Scientist: The target is a CBS domain-containing protein from Bacteroidota, possibly just one domain of it: MNFTPKRVLENPHDVKPYPSVEQYMTKQLIVFTPEQNIEEAMEVLVEKKISGAPVVNEDGDLVGMLSEKDCLHVILESRYLNYPASQGKVRDYMTKAVSSISSDKDVVEVAMLFENSSFRRYPITKNGKLIGQVSRRDILRAAVDLSSTTW

The starting design is a 73-residue minibinder: HEEDEDNYYEEEDDEEELRIIIRLIMRLIRKAERKRRRGNSEASREIVFLKIALPIAIRMYREAIKRKEKKNQ

Backbone model:
């Protein structure tokens, strides 16, 4: 058996004792585009009862996040500054600094990120492309599954 | 931790389900520790992950309780 501190291996097939985050992430995502009308996007958040969703461009790159907090700015601007919400685009209101996780992380690495942060979900990317998202619930499922015990 | 803002959130967690998950994780830790004492070399991997997952689940439970209290106001 190889004794494998990850830093000493140059072999691209490092021993990974835990499953990949890709195995547990959610692939069916509600997403927006930067050119999408902001009022339409807000309606989706309300209808689907979600607090936000990633924003992807035509190439599938993750370029931002639109959240309920971002939507509050839309409401305030339209009500108090007389900007009609129908003029705005998602890109005008979205958060551009997105904290994401690379698809090459295993479930324990992701669990440690959740333990050390306030985020409840992370988008998962591969070469900049959005491929899914992972939640704290997904990590709990992975931990239970690794123990060979049914739910 | 609980004052942190949501980034995006698709569903609210059910506190009853989380209580069940927490109890399950605690049982699994005890089971894995027994396996380790009996010499099972795989049990250590289970224990490491479960011990990281437990505080995550507890935090989710506390947040779910807090949200339920706010809704009752």
């Amino acid at each position: 058996m190889n004794f494998t501190p990850k830093r000493v291996l140059e072999n691209p097939h490092d021993v990974k004792p835990y499953p990949s985050v890709e195995q547990y992430m959610t692939k069916q995502l509600i997403v927006f585009t930067p050119e999408q009308n902001i009022e339409e996007a807000m309606e989706v958040l309300v209808e689907k009862k979600i607090s936000g969703a990633p924003v992807v461009n035509e190439d599938g790159d993750l370029v931002g996040m639109l959240s309920e907090k971002d939507c509050l700015h839309v409401i305030l601007e339209s009500r108090y500054l007389n900007y009609p919400a129908s003029q705005g685009k998602v890109r005008d209101y979205m958060t551009k600094a997105v904290s994401s996780i690379s698809s090459d992380k295993d479930v324990v690495e992701v669990a440690m990120l959740f333990e050390n942060s306030s985020f409840r979900r992370y988008p998962i990317t591969k070469n900049g492309k959005l491929i899914g998202q992972v939640s704290r619930r997904d990590i709990l499922r992975a931990a239970v599954d690794l123990s060979s015990t049914t739910w | 931790h609980e004052e942190d803002e949501d980034n995006y959130y698709e569903e609210e967690d059910d506190e009853e389900e989380l209580r069940i998950i927490i109890r399950l994780i605690m049982r699994l830790i005890r089971k894995a520790e027994r396996k380790r004492r009996r010499g099972n070399s795989e049990a250590s991997r289970e224990i490491v992950f479960l011990k990281i997952a437990l505080p995550i689940a507890i935090r989710m439970y506390r947040e779910a309780i807090k949200r339920k209290e706010k809704k009752n106001q």

How does it sit?

Colleague: All structures and binding changes here are computed, not measured. The binder's second helix lays Phe49, Leu50, Ile52, Ile56 and Met60 against a largely nonpolar face formed by target helices. Its first helix adds Leu24 and Leu28, while its acidic, tyrosine-bearing opening loop reaches target Arg120 and Arg121.

Scientist: Binder Tyr8 touches target Gly52, Arg121 and Gln133, and Leu28 meets target Val144 and Ser147. What about phenylalanine in place of Tyr8 and aspartate in place of Leu28?

Colleague: Predicted binding is greatly reduced, and no reliable pose emerges. A charge beside valine is probably costly, though the missing tyrosine hydroxyl may matter too.

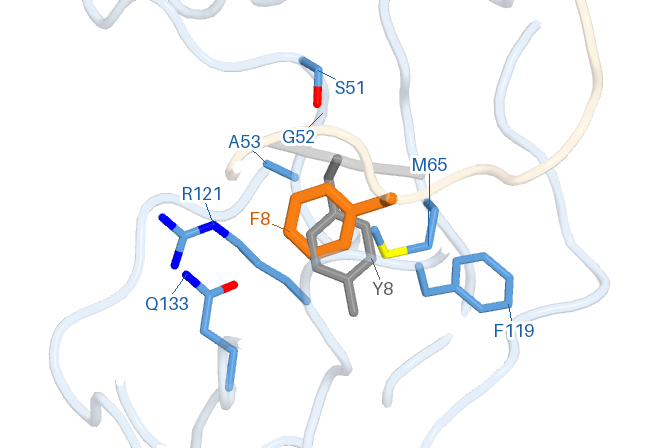
Phenylalanine in place of Tyr8 near target Gly52, Arg121 and Gln133, with the old side chain gray, the new orange and target residues blue. These views use one predicted model apiece and draw its polar contacts as dashes; the text counts only contacts that most of the models share.

Scientist: Take aspartate in place of Leu50, which rests on target Ala143, and glutamate in place of Arg67, which lies near target Arg120.

Colleague: The pair is predicted to impair binding severely, leaving the binder's placement uncertain. Burying a carboxylate likely outweighs any relief of repulsion between the arginines.

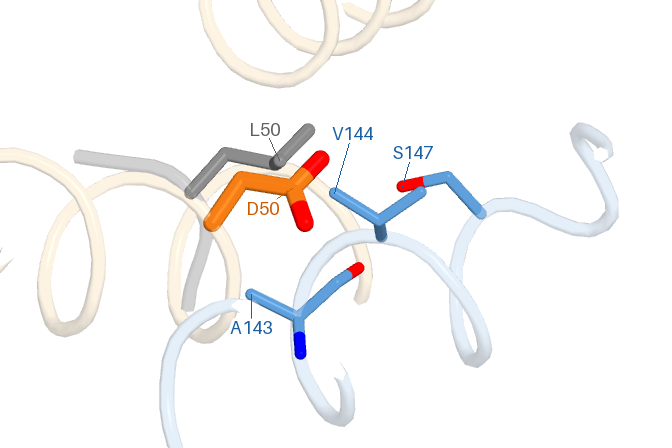
Aspartate in place of Leu50, overlaid on the earlier pose, near target Ala143, Val144 and Ser147.

Scientist: And serine in place of Tyr9, which contacts target Arg120, with glutamine in place of Asp14, which has no steady partner?

Colleague: Predicted binding is sharply reduced, with no dependable pose. Losing an aromatic ring against arginine is a plausible cause.

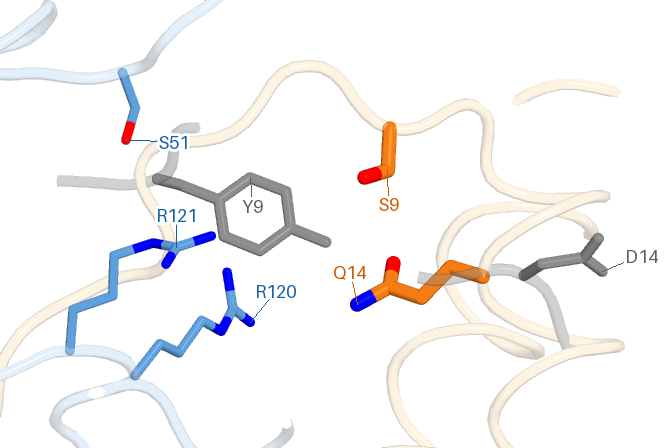
Serine in place of Tyr9 and glutamine in place of Asp14, overlaid on the earlier pose, near target Arg120 and Arg121.

Scientist: Binder Glu5 grazes target Ser118, and Lys35 makes no lasting contact. What happens with aspartate in place of Glu5 and histidine in place of Lys35?

Colleague: Predicted binding is improved, and this becomes the working design. Asp5 meets target Lys69, while His35 brushes target Trp151, which binder Ala32 and Glu46 now engage. Either substitution could be responsible.

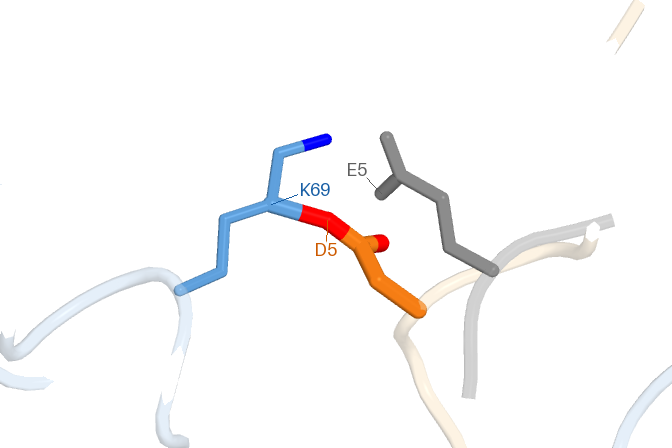
Aspartate in place of Glu5, beside target Lys69.

Scientist: What about valine in place of Ala43, which only just reaches target Trp151?

Colleague: That alone is predicted to improve binding, so it joins the working design. Val43 settles against the tryptophan. The added nonpolar contact apparently outweighs losing binder Glu46's hydrogen bond to that ring and Glu42's salt bridge to target Lys16.

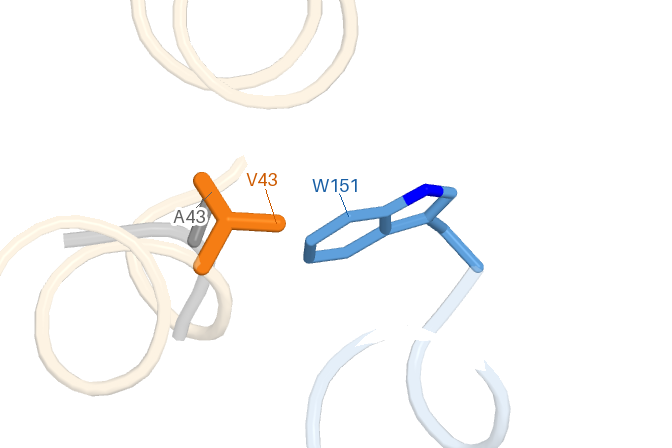
Valine in place of Ala43, beside target Trp151.

Scientist: Binder Phe49 nestles among target Val107, Val108, Ile139, Ala142 and Ala143. How does tyrosine in its place fare?

Colleague: Predicted binding is greatly reduced. Tyr49 keeps those neighbors, adds target Ala111 and hydrogen-bonds to the Ile139 backbone, so the contacts don't explain it. Perhaps that bond cannot repay stripping water from the hydroxyl.

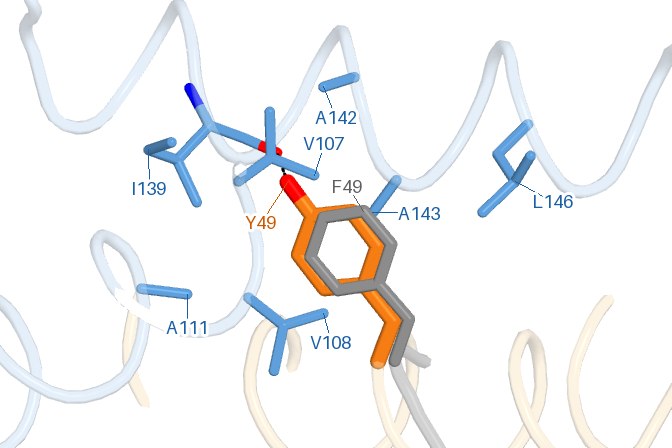
Tyrosine in place of Phe49, among target Val107, Ala111 and Ile139.

Scientist: Consider phenylalanine in place of Ala57, which touches target Leu140, plus glutamine in place of Arg67, near target Arg120.

Colleague: This variant is predicted to impair binding badly and has no trustworthy pose. The ring may not fit where a methyl group did, although losing Arg67 could contribute.

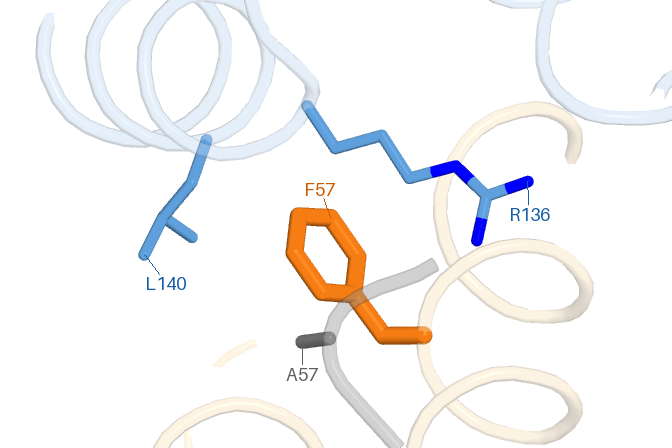
Phenylalanine in place of Ala57, near target Arg136 and Leu140.

Scientist: Binder Asn7 skims target Ser51, Gly52, Met65 and Phe119, and Glu11 skims target Arg121. What of tyrosine in place of Asn7 and aspartate in place of Glu11?

Colleague: Together they are predicted to improve binding, and both enter the working design. Tyr7 lies against target Gly52, Pro54, Met65, Arg121 and Pro123 and hydrogen-bonds to Gln133, while Asp11 grazes target Lys49. Binder Glu12 gains a salt bridge to target Arg121, and Ile21 reaches target Leu140. The ring filling that patch seems the likelier cause, but it isn't tested alone.

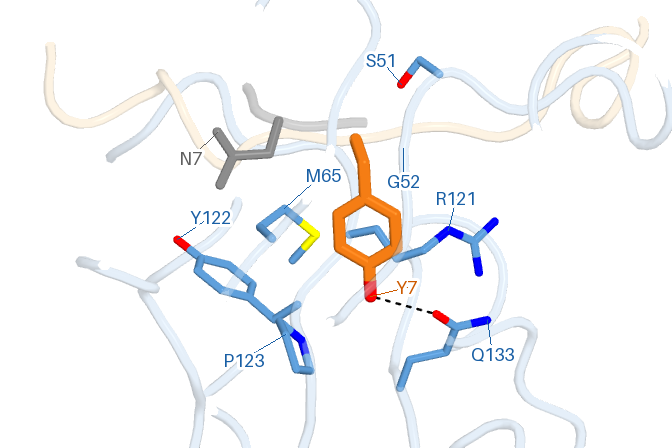
Tyrosine in place of Asn7, among target Met65, Arg121, Pro123 and Gln133.

Scientist: Binder Tyr8 now touches target Ser51 and Arg120, and Phe49 occupies its nonpolar pocket. Suppose we have serine in place of Tyr8 and methionine in place of Phe49?

Colleague: Predicted binding is much reduced. Ser8 retains only a hydrogen bond to target Ser51, and Met49 trades target Ile139 for Leu146. Both rings probably supply packing that their replacements cannot.

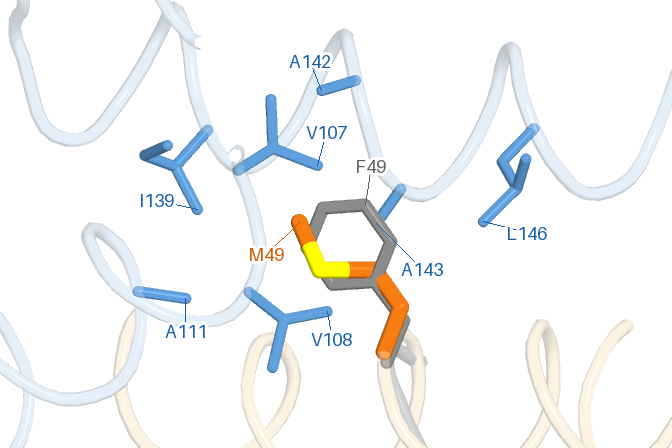
Methionine in place of Phe49, near target Val107, Ile139 and Leu146.

Scientist: Binder Asp5 now contacts target Met65, Val98 and Phe119 and hydrogen-bonds to Ser99. What about proline in its place, with arginine in place of Glu42, currently unpartnered?

Colleague: That is predicted to impair binding. Neither new residue holds a target contact. Proline lacks both a carboxylate and a backbone NH, which may explain why the hydrogen bonds disappear.

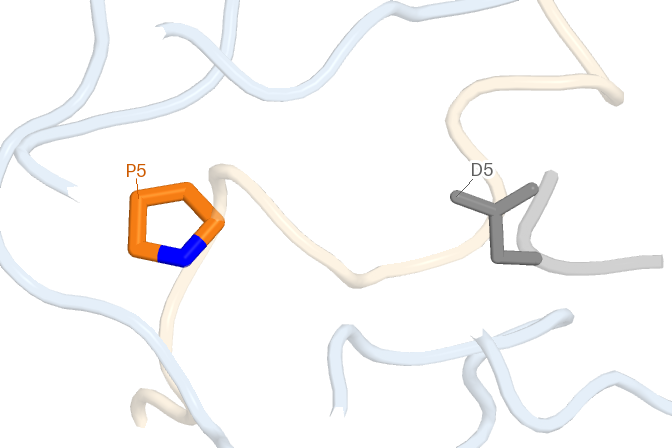
Proline in place of Asp5, with the old binder overlaid on the new pose and no target residue close enough to draw.

Scientist: Then asparagine in place of Asp4, which pairs with target Lys69, and isoleucine in place of Ala53, which lightly touches target Leu140 and Ala143?

Colleague: Predicted binding is strongly reduced. Asn4 loses the salt bridge and merely brushes target Arg120. Ile53 presses on both its neighbors, but binder Leu28 leaves target Val144. Lost charge or crowding between helices could be the cause.

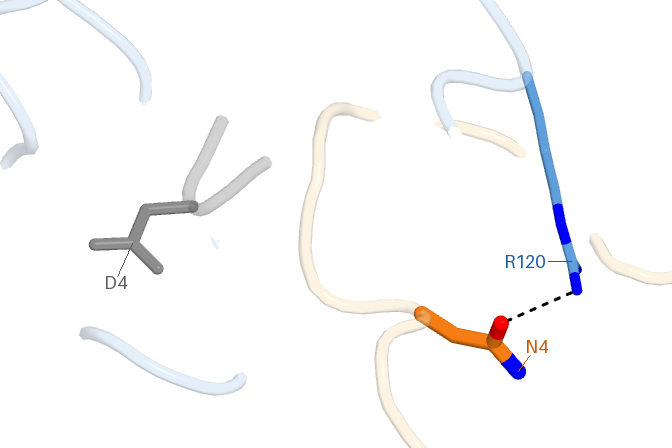
Asparagine in place of Asp4 near target Arg120, with the old binder overlaid on the new pose.

Scientist: Binder Leu28 touches target Val144, Ser147 and Trp151, and Glu63 pairs with target Arg136. How about valine in place of Leu28 and aspartate in place of Glu63?

Colleague: Shortening both is predicted to impair binding greatly. Asp63 keeps its salt bridge, but Val28 misses target Val144, and binder Glu12 and Glu17 lose their bridges. Reach seems to matter even when the chemistry is conserved.

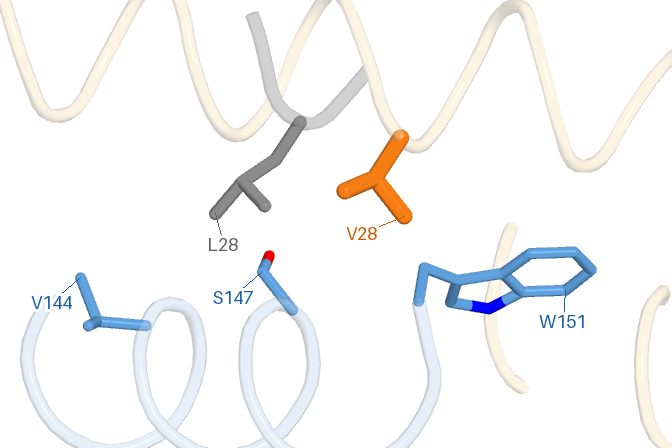
Valine in place of Leu28, near target Val144, Ser147 and Trp151.

Scientist: What follows from valine in place of Leu18, which grazes target Leu140, and asparagine in place of Arg59, which hydrogen-bonds to the backbone of target Ser117?

Colleague: Predicted binding is reduced. Neither replacement keeps a steady contact, and the pose shifts. Asparagine is presumably too short to span arginine's distance.

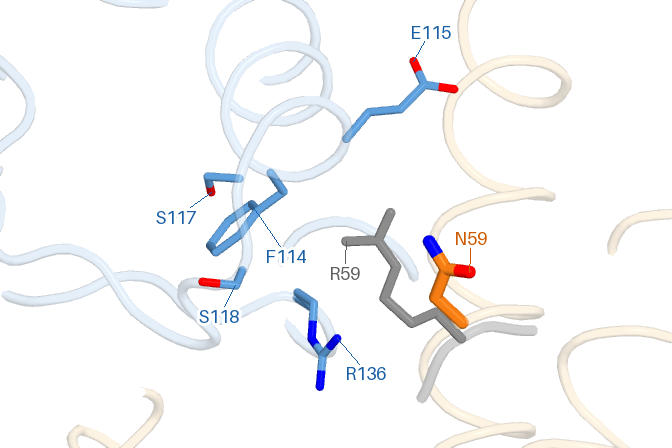
Asparagine in place of Arg59, near target Phe114, Glu115 and Ser117.

Scientist: And alanine in place of Asp13, in marginal contact with target Arg136 and Arg137, plus lysine in place of Leu50, on target Ala143?

Colleague: Predicted binding is severely reduced, without a settled pose. Together with the aspartate variant, this suggests position 50 dislikes either charge, though each came with another substitution.

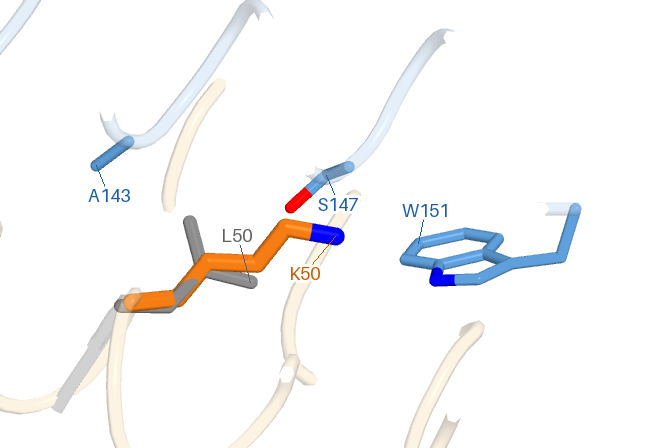
Lysine in place of Leu50, overlaid on the earlier pose, near target Ala143, Ser147 and Trp151.

Scientist: Binder Ile21 touches target Leu140. Arg45 lies along target Lys16, Tyr18 and Leu146 and hydrogen-bonds to Pro17 and Tyr18. What about glycine in place of Ile21 and valine in place of Arg45?

Colleague: They are predicted to impair binding. Gly21 loses its contact, and Val45 keeps only target Tyr18. The smaller side chains likely cover too little, and glycine may also loosen the helix.

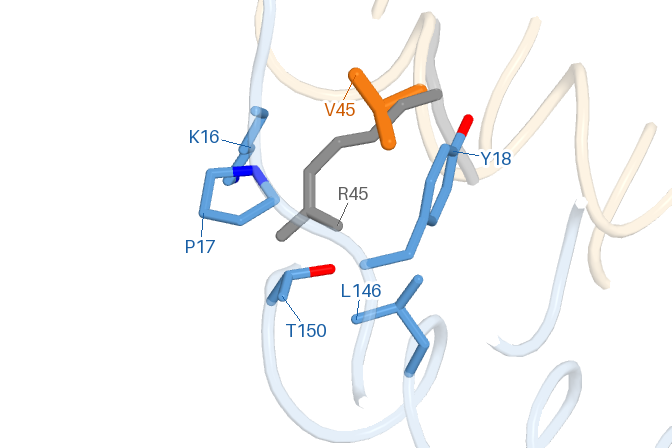
Valine in place of Arg45, near target Lys16, Pro17, Tyr18 and Leu146.

Scientist: Take histidine in place of Asp6, which touches target Phe119 and pairs with Arg120, and asparagine in place of Tyr7, on the patch around target Met65.

Colleague: Predicted binding is reduced. Both positions disengage and the binder shifts. That fits an anchoring role for Tyr7, but the lost salt bridge could also account for it.

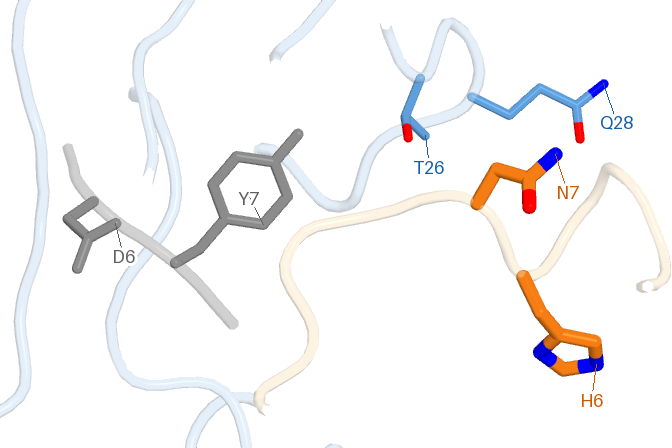
Asparagine in place of Tyr7 and histidine in place of Asp6 near target Thr26 and Gln28, with the old binder overlaid on the new pose.

Scientist: What about histidine in place of Tyr8, on target Ser51 and Arg120, and isoleucine in place of Phe49, in the pocket beside target Ile139?

Colleague: The combination is predicted to impair binding heavily. His8 only skims target Ser51 and Gly52, while Ile49 loses target Ala111, Ile139 and Ala142 and gains Leu146. A short, branched side chain probably cannot reach as deep as the ring.

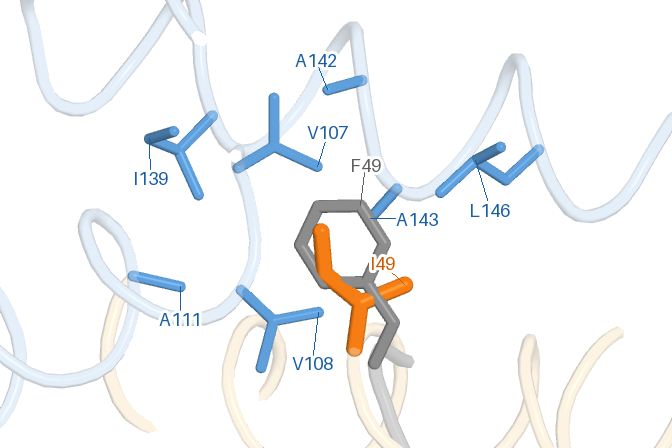
Isoleucine in place of Phe49, near target Val107, Ile139 and Leu146.

Scientist: Which design comes out best overall?

Colleague: The working design carrying Asp5, Tyr7, Asp11, His35 and Val43. Its predicted binding is greatly improved over the start, and its interface is modelled confidently. Its sequence is: HEEDDDYYYEDEDDEEELRIIIRLIMRLIRKAERHRRRGNSEVSREIVFLKIALPIAIRMYREAIKRKEKKNQ

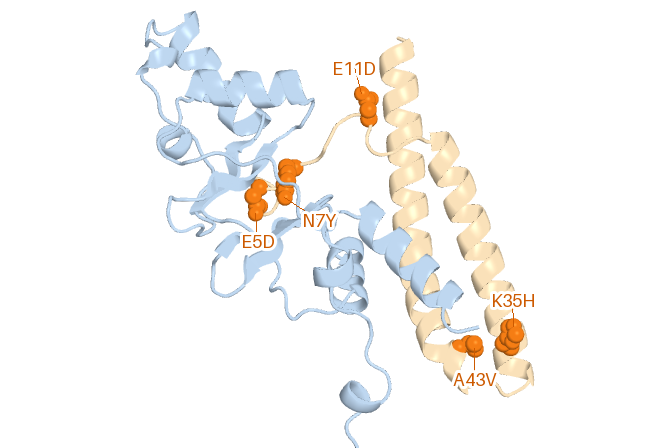
The final complex, with the target pale blue, the binder pale orange and side chains that differ from the start as orange spheres.

Scientist: So what does this target want from a binder?

Colleague: The predictions favor a closely fitted nonpolar helical face: phenylalanine at 49, leucines at 28 and 50, small residues at 53 and 57, and valine at 43 against target Trp151. Around it, they favor long polar side chains such as binder Arg45, Arg59 and Glu63. In the loop, they favor aspartates at 4 to 6 for salt bridges and hydrogen bonds, followed by tyrosines at 7 to 9 for packing.

They argue against charge at 28 or 50, a hydroxyl on the ring at 49, extra bulk where the helices meet, and shortening side chains that already reach the target. Only positions 43 and 49 are tested singly, so the other preferences are inferences from paired substitutions and modelled contacts.